User: The target is a bacterial ParE-like toxin domain-containing protein, possibly just one domain of it: MHYTTRRFWKCYDDLPPQVQETADQCYELLKADPSHPSLHFKKIGKKYWSVRAGLDYRALGVEVESGISWFWIGTHAEYDKLIGKL
The starting binder is this nanobody: QVKLQQSGGGLVQPGGSLRLSCAASESISSVPSMGWYRQAPGNQRELVATIFRRGSKIYADSVKGRFTISRDNAKNTVYLQMNNLEPGDTAVYYCNLAQRDGENTQVDYWGQGTQVTVSS

Here is the predicted structure of the unmutated complex.
């Protein structure tokens, strides 16, 4: 099961419109085929998960009781800084 | 609340064609995505096709080249043209609409389902 947070949607709203549509496509693929190679859906550490939204963007989620709660989306450079602090 | 009314479907021979329609009770012009899923008995519901707000589309590998999704914003309707139907396409087809409900929530709405049966 996949959930989104208020923080995720604030990050999403700051994306270029083309990237927003790529994120929407990734969400549909994640629901339908989490193994799809373009997603690069993987666990980071013990409780975090990531996907790729095209070449330059990434999303982060945290494992919850019934699935994953996606709390952030942004550039690959910002992602590298965030995962270094996790 | 968005209501989805499906039409089309039925029984066809292999190689035949059907067109499914899904009419929404509200405007679809700003809706992030609409599409179809299908479910055969004993299986999980699977994605068939999705059309996105900006016109991009995704298809399940099993239907690429045979199915075409399209939308008509003036009629608030999404269509699935299904050509070269195979017995493996037999399923109940469900229309889906994903929408943001407020700032913080995305909600999925589902149609009632329509049976497609491909049999000689």
């Amino acid at each position: 099961m996949h959930y989104t947070t208020r923080r995720f949607w604030k990050c999403y709203d700051d994306l270029p419109p083309q990237v927003q549509e790529t994120a929407d496509q990734c969400y549909e693929l994640l629901k339908a085929d989490p193994s799809h190679p373009s997603l690069h859906f993987k666990k980071i550490g013990k409780k975090y998960w990531s996907v790729r939204a095209g070449l330059d963007y990434r999303a982060l989620g945290v494992e919850v009781e019934s699935g994953i709660s996606w709390f952030w989306i942004g550039t690959h450079a910002e992602y590298d800084k965030l995962i270094g602090k996790l | 609340q968005v209501k989805l009314q499906q039409s089309g479907g039925g029984l066809v021979q292999p190689g035949g064609s059907l067109r499914l329609s899904c009419a929404a009770s509200e405007s679809i012009s700003s809706v992030p995505s609409m599409g179809w899923y299908r479910q055969a008995p004993g299986n999980q519901r699977e994605l068939v096709a999705t059309i996105f707000r900006r016109g991009s589309k995704i298809y399940a590998d099993s239907v690429k080249g045979r199915f075409t999704i399209s939308r008509d914003n003036a009629k608030n309707t999404v269509y699935l043209q299904m050509n070269n139907l195979e017995p493996g396409d037999t399923a109940v087809y469900y229309c889906n609409l994903a929408q943001r409900d407020g700032e913080n929530t995305q909600v999925d709405y589902w149609g009632q389902g329509t049976q497609v049966t491909v049999s000689s």
Where do they meet?

Reply: On a mostly helical surface. The binder's CDR2 covers the target's E21, D24, Q25, E28 and L29, while CDR3 reaches W9, D13, Y27 and K31. Numbering is sequential along each chain, with no antibody scheme. All structures and binding effects here are computed predictions, not laboratory measurements.

User: The first round is S33R, in CDR1, where the serine grazes the target's E28. What happens?

Reply: Predicted affinity falls, and the change is dropped. The variant cannot be placed reliably on the target. Arginine complements glutamate in charge, but may be too long for this spot.

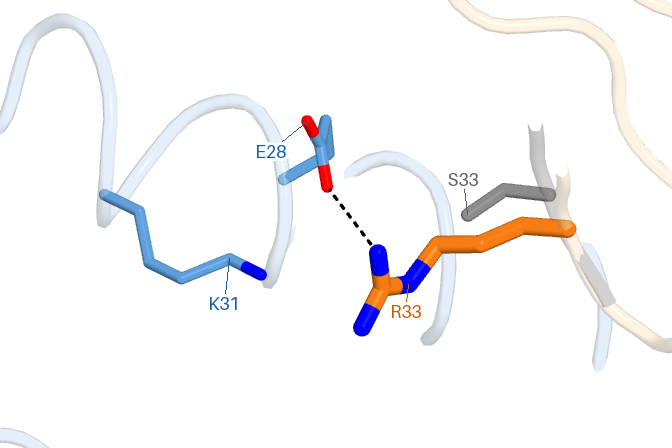
S33R near the target's E28 and K31, with the old side chain gray, the new one orange and target residues blue. Only one of the repeated predictions is pictured each time, with dashes for its possible hydrogen bonds; the text counts only contacts that most of the models share.

User: What about T105S? This CDR3 threonine just brushes the target's W9.

Reply: The score is essentially level, so the starting design remains the current lead. Serine lightly touches the target's T4 and W9, and the missing methyl seems to matter little.

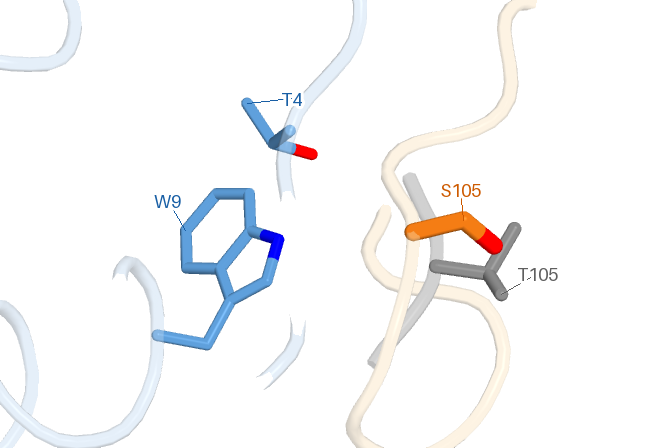
T105S beside the target's T4 and W9.

User: F52, in CDR2, lies against the target's E21, D24, Q25 and E28. How does F52H fare?

Reply: It is expected to be a weaker binder and is set aside. No dependable pose emerges. Phenylalanine may fit the aliphatic stems of those side chains better than a smaller, polar ring does.

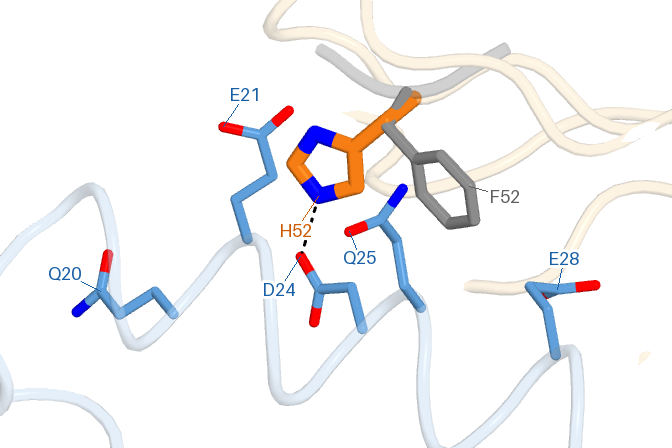
F52H with the target's Q20, E21, D24, Q25 and E28.

User: Next is N104D/T105S/Q106L, in CDR3. N104 skims the target's T4, R6 and W9, T105 skims W9, and Q106 rests on W9 and Y27.

Reply: This is a predicted gain and becomes the current lead. D104 makes a backbone hydrogen bond with the target's T4, S105 still touches only lightly, and L106 sits against W9 and Y27. Leucine plausibly suits those aromatic rings, but this round cannot apportion the credit.

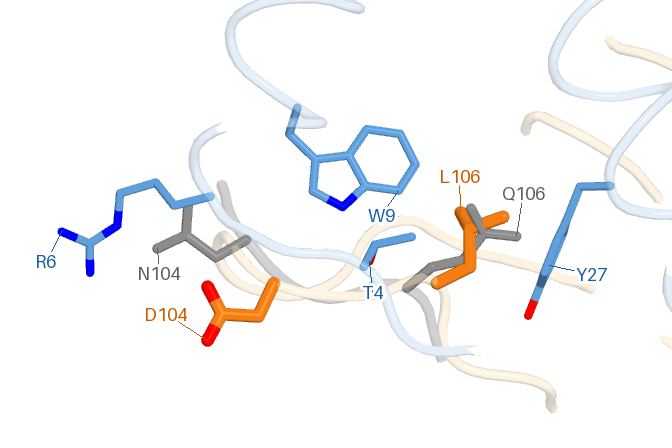
N104D and Q106L with the target's T4, R6, W9 and Y27.

User: And R54K/S56N/L106M? In CDR2, R54 contacts the target's P17 and E21, with a backbone hydrogen bond to E21, while S56 hydrogen-bonds to E21 and Q25. L106 lies on W9 and Y27.

Reply: Predicted affinity falls sharply, and none is kept. The binding arrangement becomes uncertain. Disturbing the bonds around the target's E21 could be responsible, though no single change can be blamed.

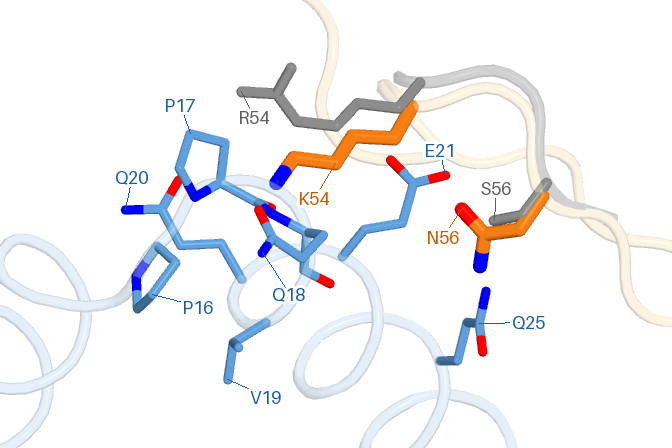
R54K and S56N, laid onto the earlier design's pose, with the target's P16, P17, Q18, V19, Q20, E21 and Q25.

User: What does S56R do, given that serine's bonds to the target's E21 and Q25?

Reply: It brings a large predicted loss and is discarded. The model finds no trustworthy placement. Serine's short hydroxyl probably fits a close hydrogen-bonding arrangement that longer side chains cannot reproduce.

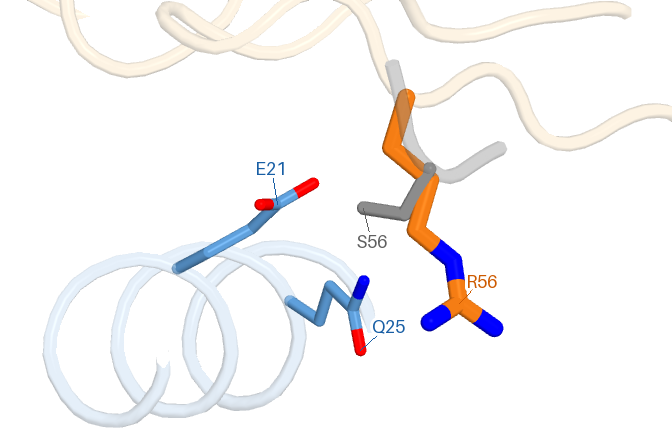
S56R beside the target's E21 and Q25.

User: How about V31A/I58L? V31, in CDR1, has no lasting target contact, and I58, in CDR2, leans on the target's Q25 and L29.

Reply: The pair is superior by the score and carries forward. The binder's A31 stays clear, and L58 keeps only the contact with the target's L29. Elsewhere, the binder's P32 now meets the target's D24, R53 forms a salt bridge with it, and D104 loses its backbone bond. The loops may settle differently, through either change.

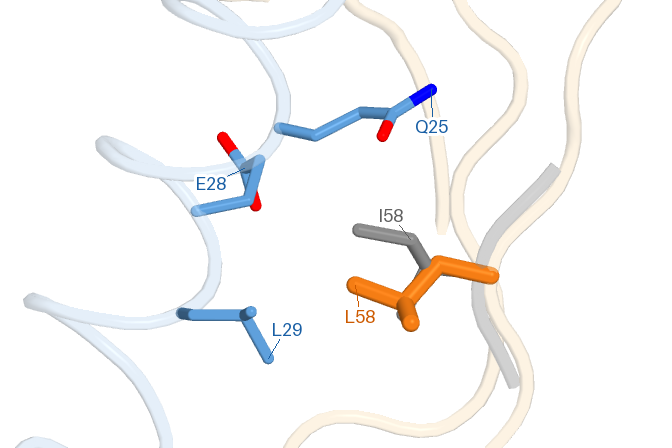
I58L with the target's Q25, E28 and L29.

User: A98, in CDR3, is only just in reach of the target's E28. What comes of A98V?

Reply: Predicted affinity is about unchanged, so alanine stays. Valine reaches the target's Y27, and the binder's D104 regains its bond to T4, yet these contacts bring no clear advantage.

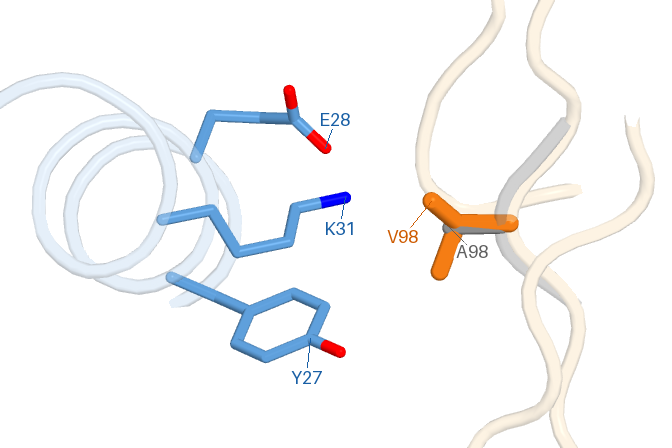
A98V near the target's Y27, E28 and K31.

User: L106Q puts the original glutamine where leucine touches the target's W9 and Y27. How does it compare?

Reply: It is inferior by the score, so leucine remains. Glutamine keeps the target's W9 but loses Y27, and the binder's P32 comes off D24. This isolates position 106 and suggests that leucine's nonpolar shape bridges the rings better.

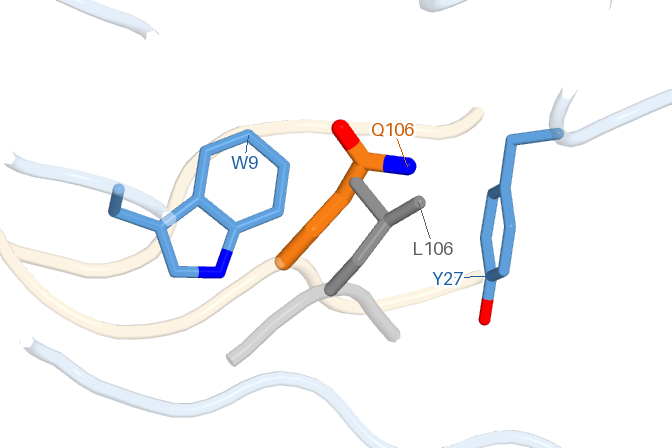
L106Q with the target's W9 and Y27.

User: R53, in CDR2, hydrogen-bonds to the target's Y12 and pairs with D24. What about R53H?

Reply: That is a predicted loss, and arginine is retained. Histidine trades both interactions for a backbone hydrogen bond with the target's E21, and the binder's P32 loses D24. Shorter and mostly neutral, histidine likely lacks the reach and charge needed.

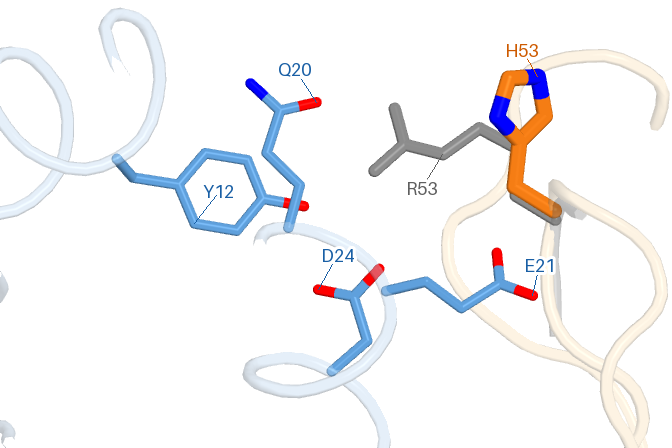
R53H with the target's Y12, Q20, E21 and D24.

User: And L106Y, at the leucine against the target's W9 and Y27?

Reply: Predicted affinity drops, leaving the current lead in place. Tyrosine touches both rings and adds a hydrogen bond to the target's D24. However, the binder's P32, T50 and R53 lose contacts with D24, E28 and Y12, respectively. Its bulk may displace the neighbors.

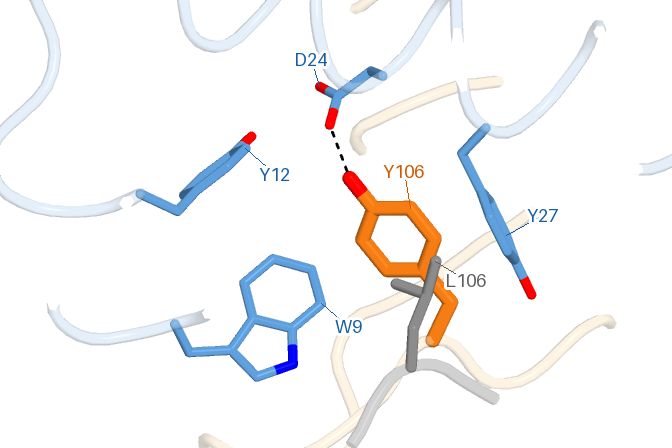
L106Y with the target's W9, Y12, D24 and Y27.

User: The binder's P32, in CDR1, rests against the target's D24. What does P32L do?

Reply: It is expected to be a stronger binder and takes over as the current lead. Leucine still contacts the target's D24. The binder's R53 and D104 gain backbone bonds with E21 and T4, and N96 hydrogen-bonds to the target's K31, while S56 loses its backbone bond. Leucine may fill the space better, or replacing proline may let the loop adjust.

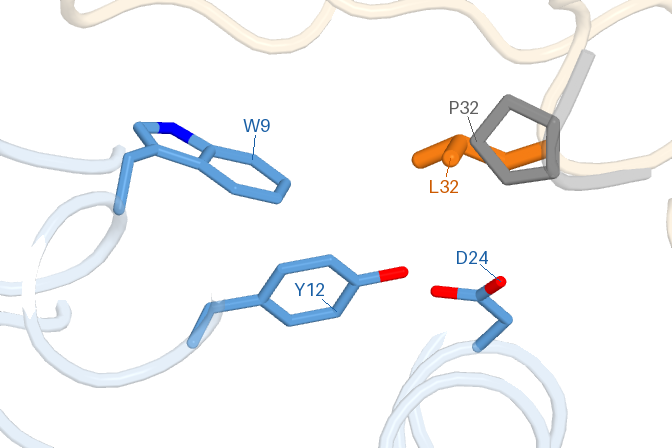
P32L near the target's W9, Y12 and D24.

User: F52Y adds a hydroxyl to the ring lying on the target's E21, D24, Q25 and E28. What follows?

Reply: A steep predicted loss, so phenylalanine stays. Tyrosine touches the same residues, but the binder's L47 leaves the target's A32, R53 loses its backbone bond with E21, and S56 loses its bond to Q25. Together with histidine, this suggests a snug site that tolerates polar ring groups poorly.

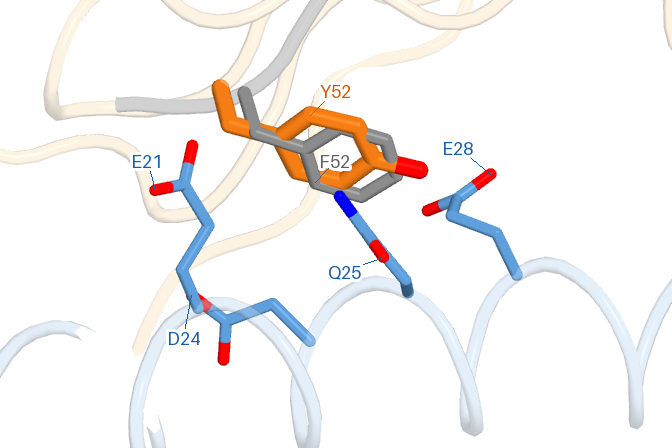
F52Y with the target's E21, D24, Q25 and E28.

User: What about D101T, at a CDR3 residue with no persistent target contact?

Reply: The score hardly moves, and the change is not adopted. Threonine also stays off the target, which probably explains the indifference, although the binder's R53 loses its backbone bond.

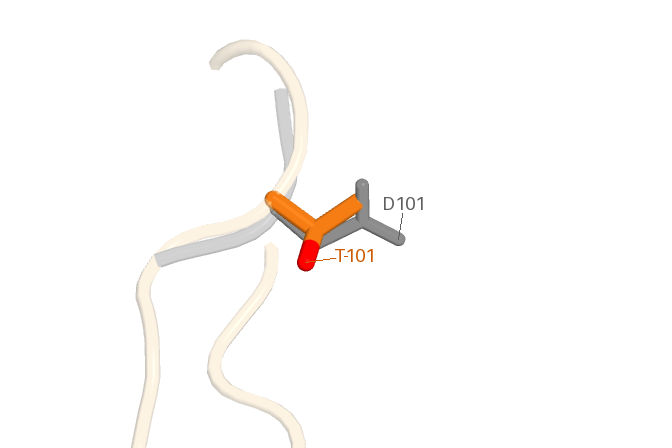
D101T, with no target residue close enough to draw.

User: How does L32F fare, where the binder's leucine meets the target's D24?

Reply: It is expected to be a much weaker binder and is rejected. Phenylalanine touches the target's W9 as well as D24, and the binder's E103 meets R6. But R53 loses its backbone bond, and D104 and D108 lose packing against the target's T5 and Y27. The rigid ring may push CDR3 out of position.

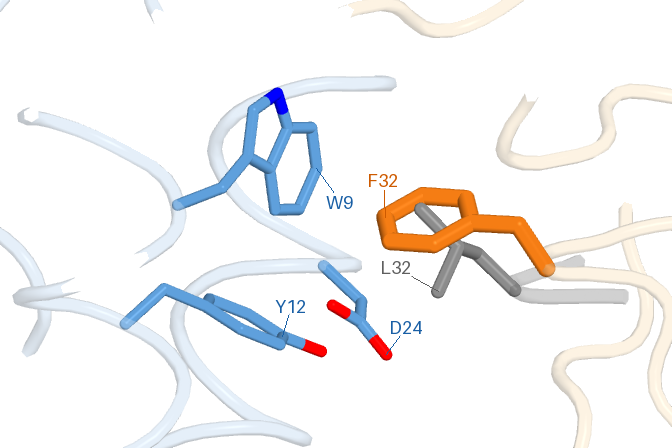
L32F with the target's W9, Y12 and D24.

User: Consider R53H/L58A/L106K. R53 bonds with the target's Y12, E21 and D24, L58 contacts L29, and L106 contacts W9 and Y27.

Reply: The combination is far inferior by the score and is not kept. H53 and A58 lose steady contact, while K106 still lies on both rings. The binder's L47 shifts from the target's A32 to E28, Y37 bonds to E28's backbone, and T50 and F52 lose E28 and E21, respectively. CDR2's grip seems to loosen. R53H is already unfavorable alone, but the others' shares are unknown.

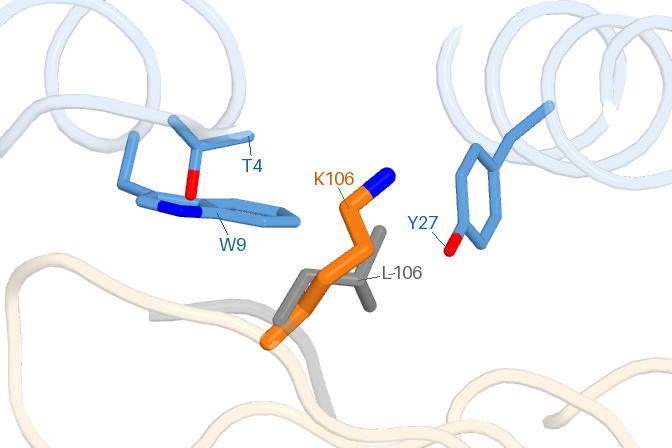
L106K with the target's T4, W9 and Y27.

User: What does A98V do in the current lead, where alanine grazes the target's Y27, E28 and K31?

Reply: Predicted affinity rises, and valine is kept. It packs against the target's Y27. The binder's S56 regains its backbone bond with E21, while R53 loses its own and S33 loses a hydrogen bond to E28. Valine also reaches Y27 in its earlier, neutral round, so that contact cannot explain the difference. P32L is the only change separating the backgrounds, suggesting that the benefit depends on it.

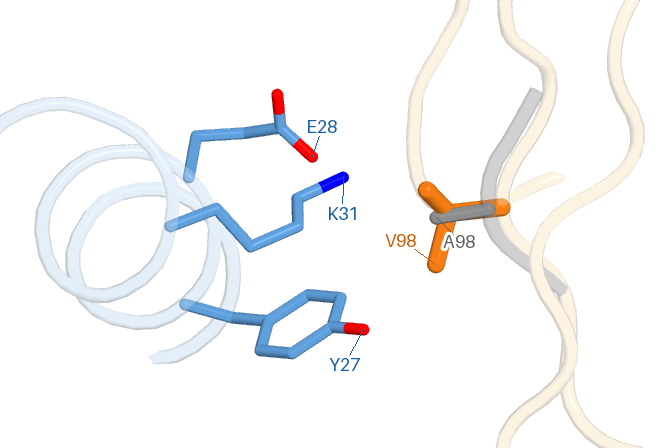
A98V with the target's Y27, E28 and K31.

User: Which design comes out best overall?

Reply: The one carrying V31A/P32L/I58L/A98V/N104D/T105S/Q106L. It is expected to be a much stronger binder than the start, and its interface is predicted with confidence.
Its sequence is: QVKLQQSGGGLVQPGGSLRLSCAASESISSALSMGWYRQAPGNQRELVATIFRRGSKLYADSVKGRFTISRDNAKNTVYLQMNNLEPGDTAVYYCNLVQRDGEDSLVDYWGQGTQVTVSS

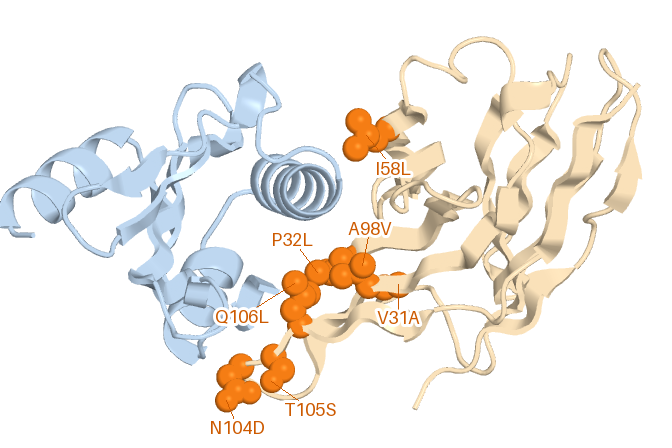
The whole final complex, with the target pale blue, the binder pale orange and side chains that differ from the start as orange spheres.

User: So what does this target want from a binder?

Reply: The predictions favor a closely fitted CDR2: phenylalanine at 52 across the target's E21, D24, Q25 and E28, arginine at 53 for Y12 and D24, and a small serine at 56 for E21 and Q25. The binder's R54 and L58 flank these, contacting the target's P17 and L29, though neither is tested alone.

They also favor moderate aliphatic side chains: leucine at 106 against the target's W9 and Y27, leucine at 32 against D24 and, with that in place, valine at 98 against Y27. Around them, the binder's R100, E103 and D108 form salt bridges with the target's D13, R6 and K31, and D104 makes a backbone bond with T4.

The predictions argue against arginine at binder positions 33 and 56, polar rings at 52, histidine at 53, phenylalanine at 32, and glutamine or tyrosine at 106. An extra contact or a complementary charge appears to be worth little if the side chain unsettles its neighbors.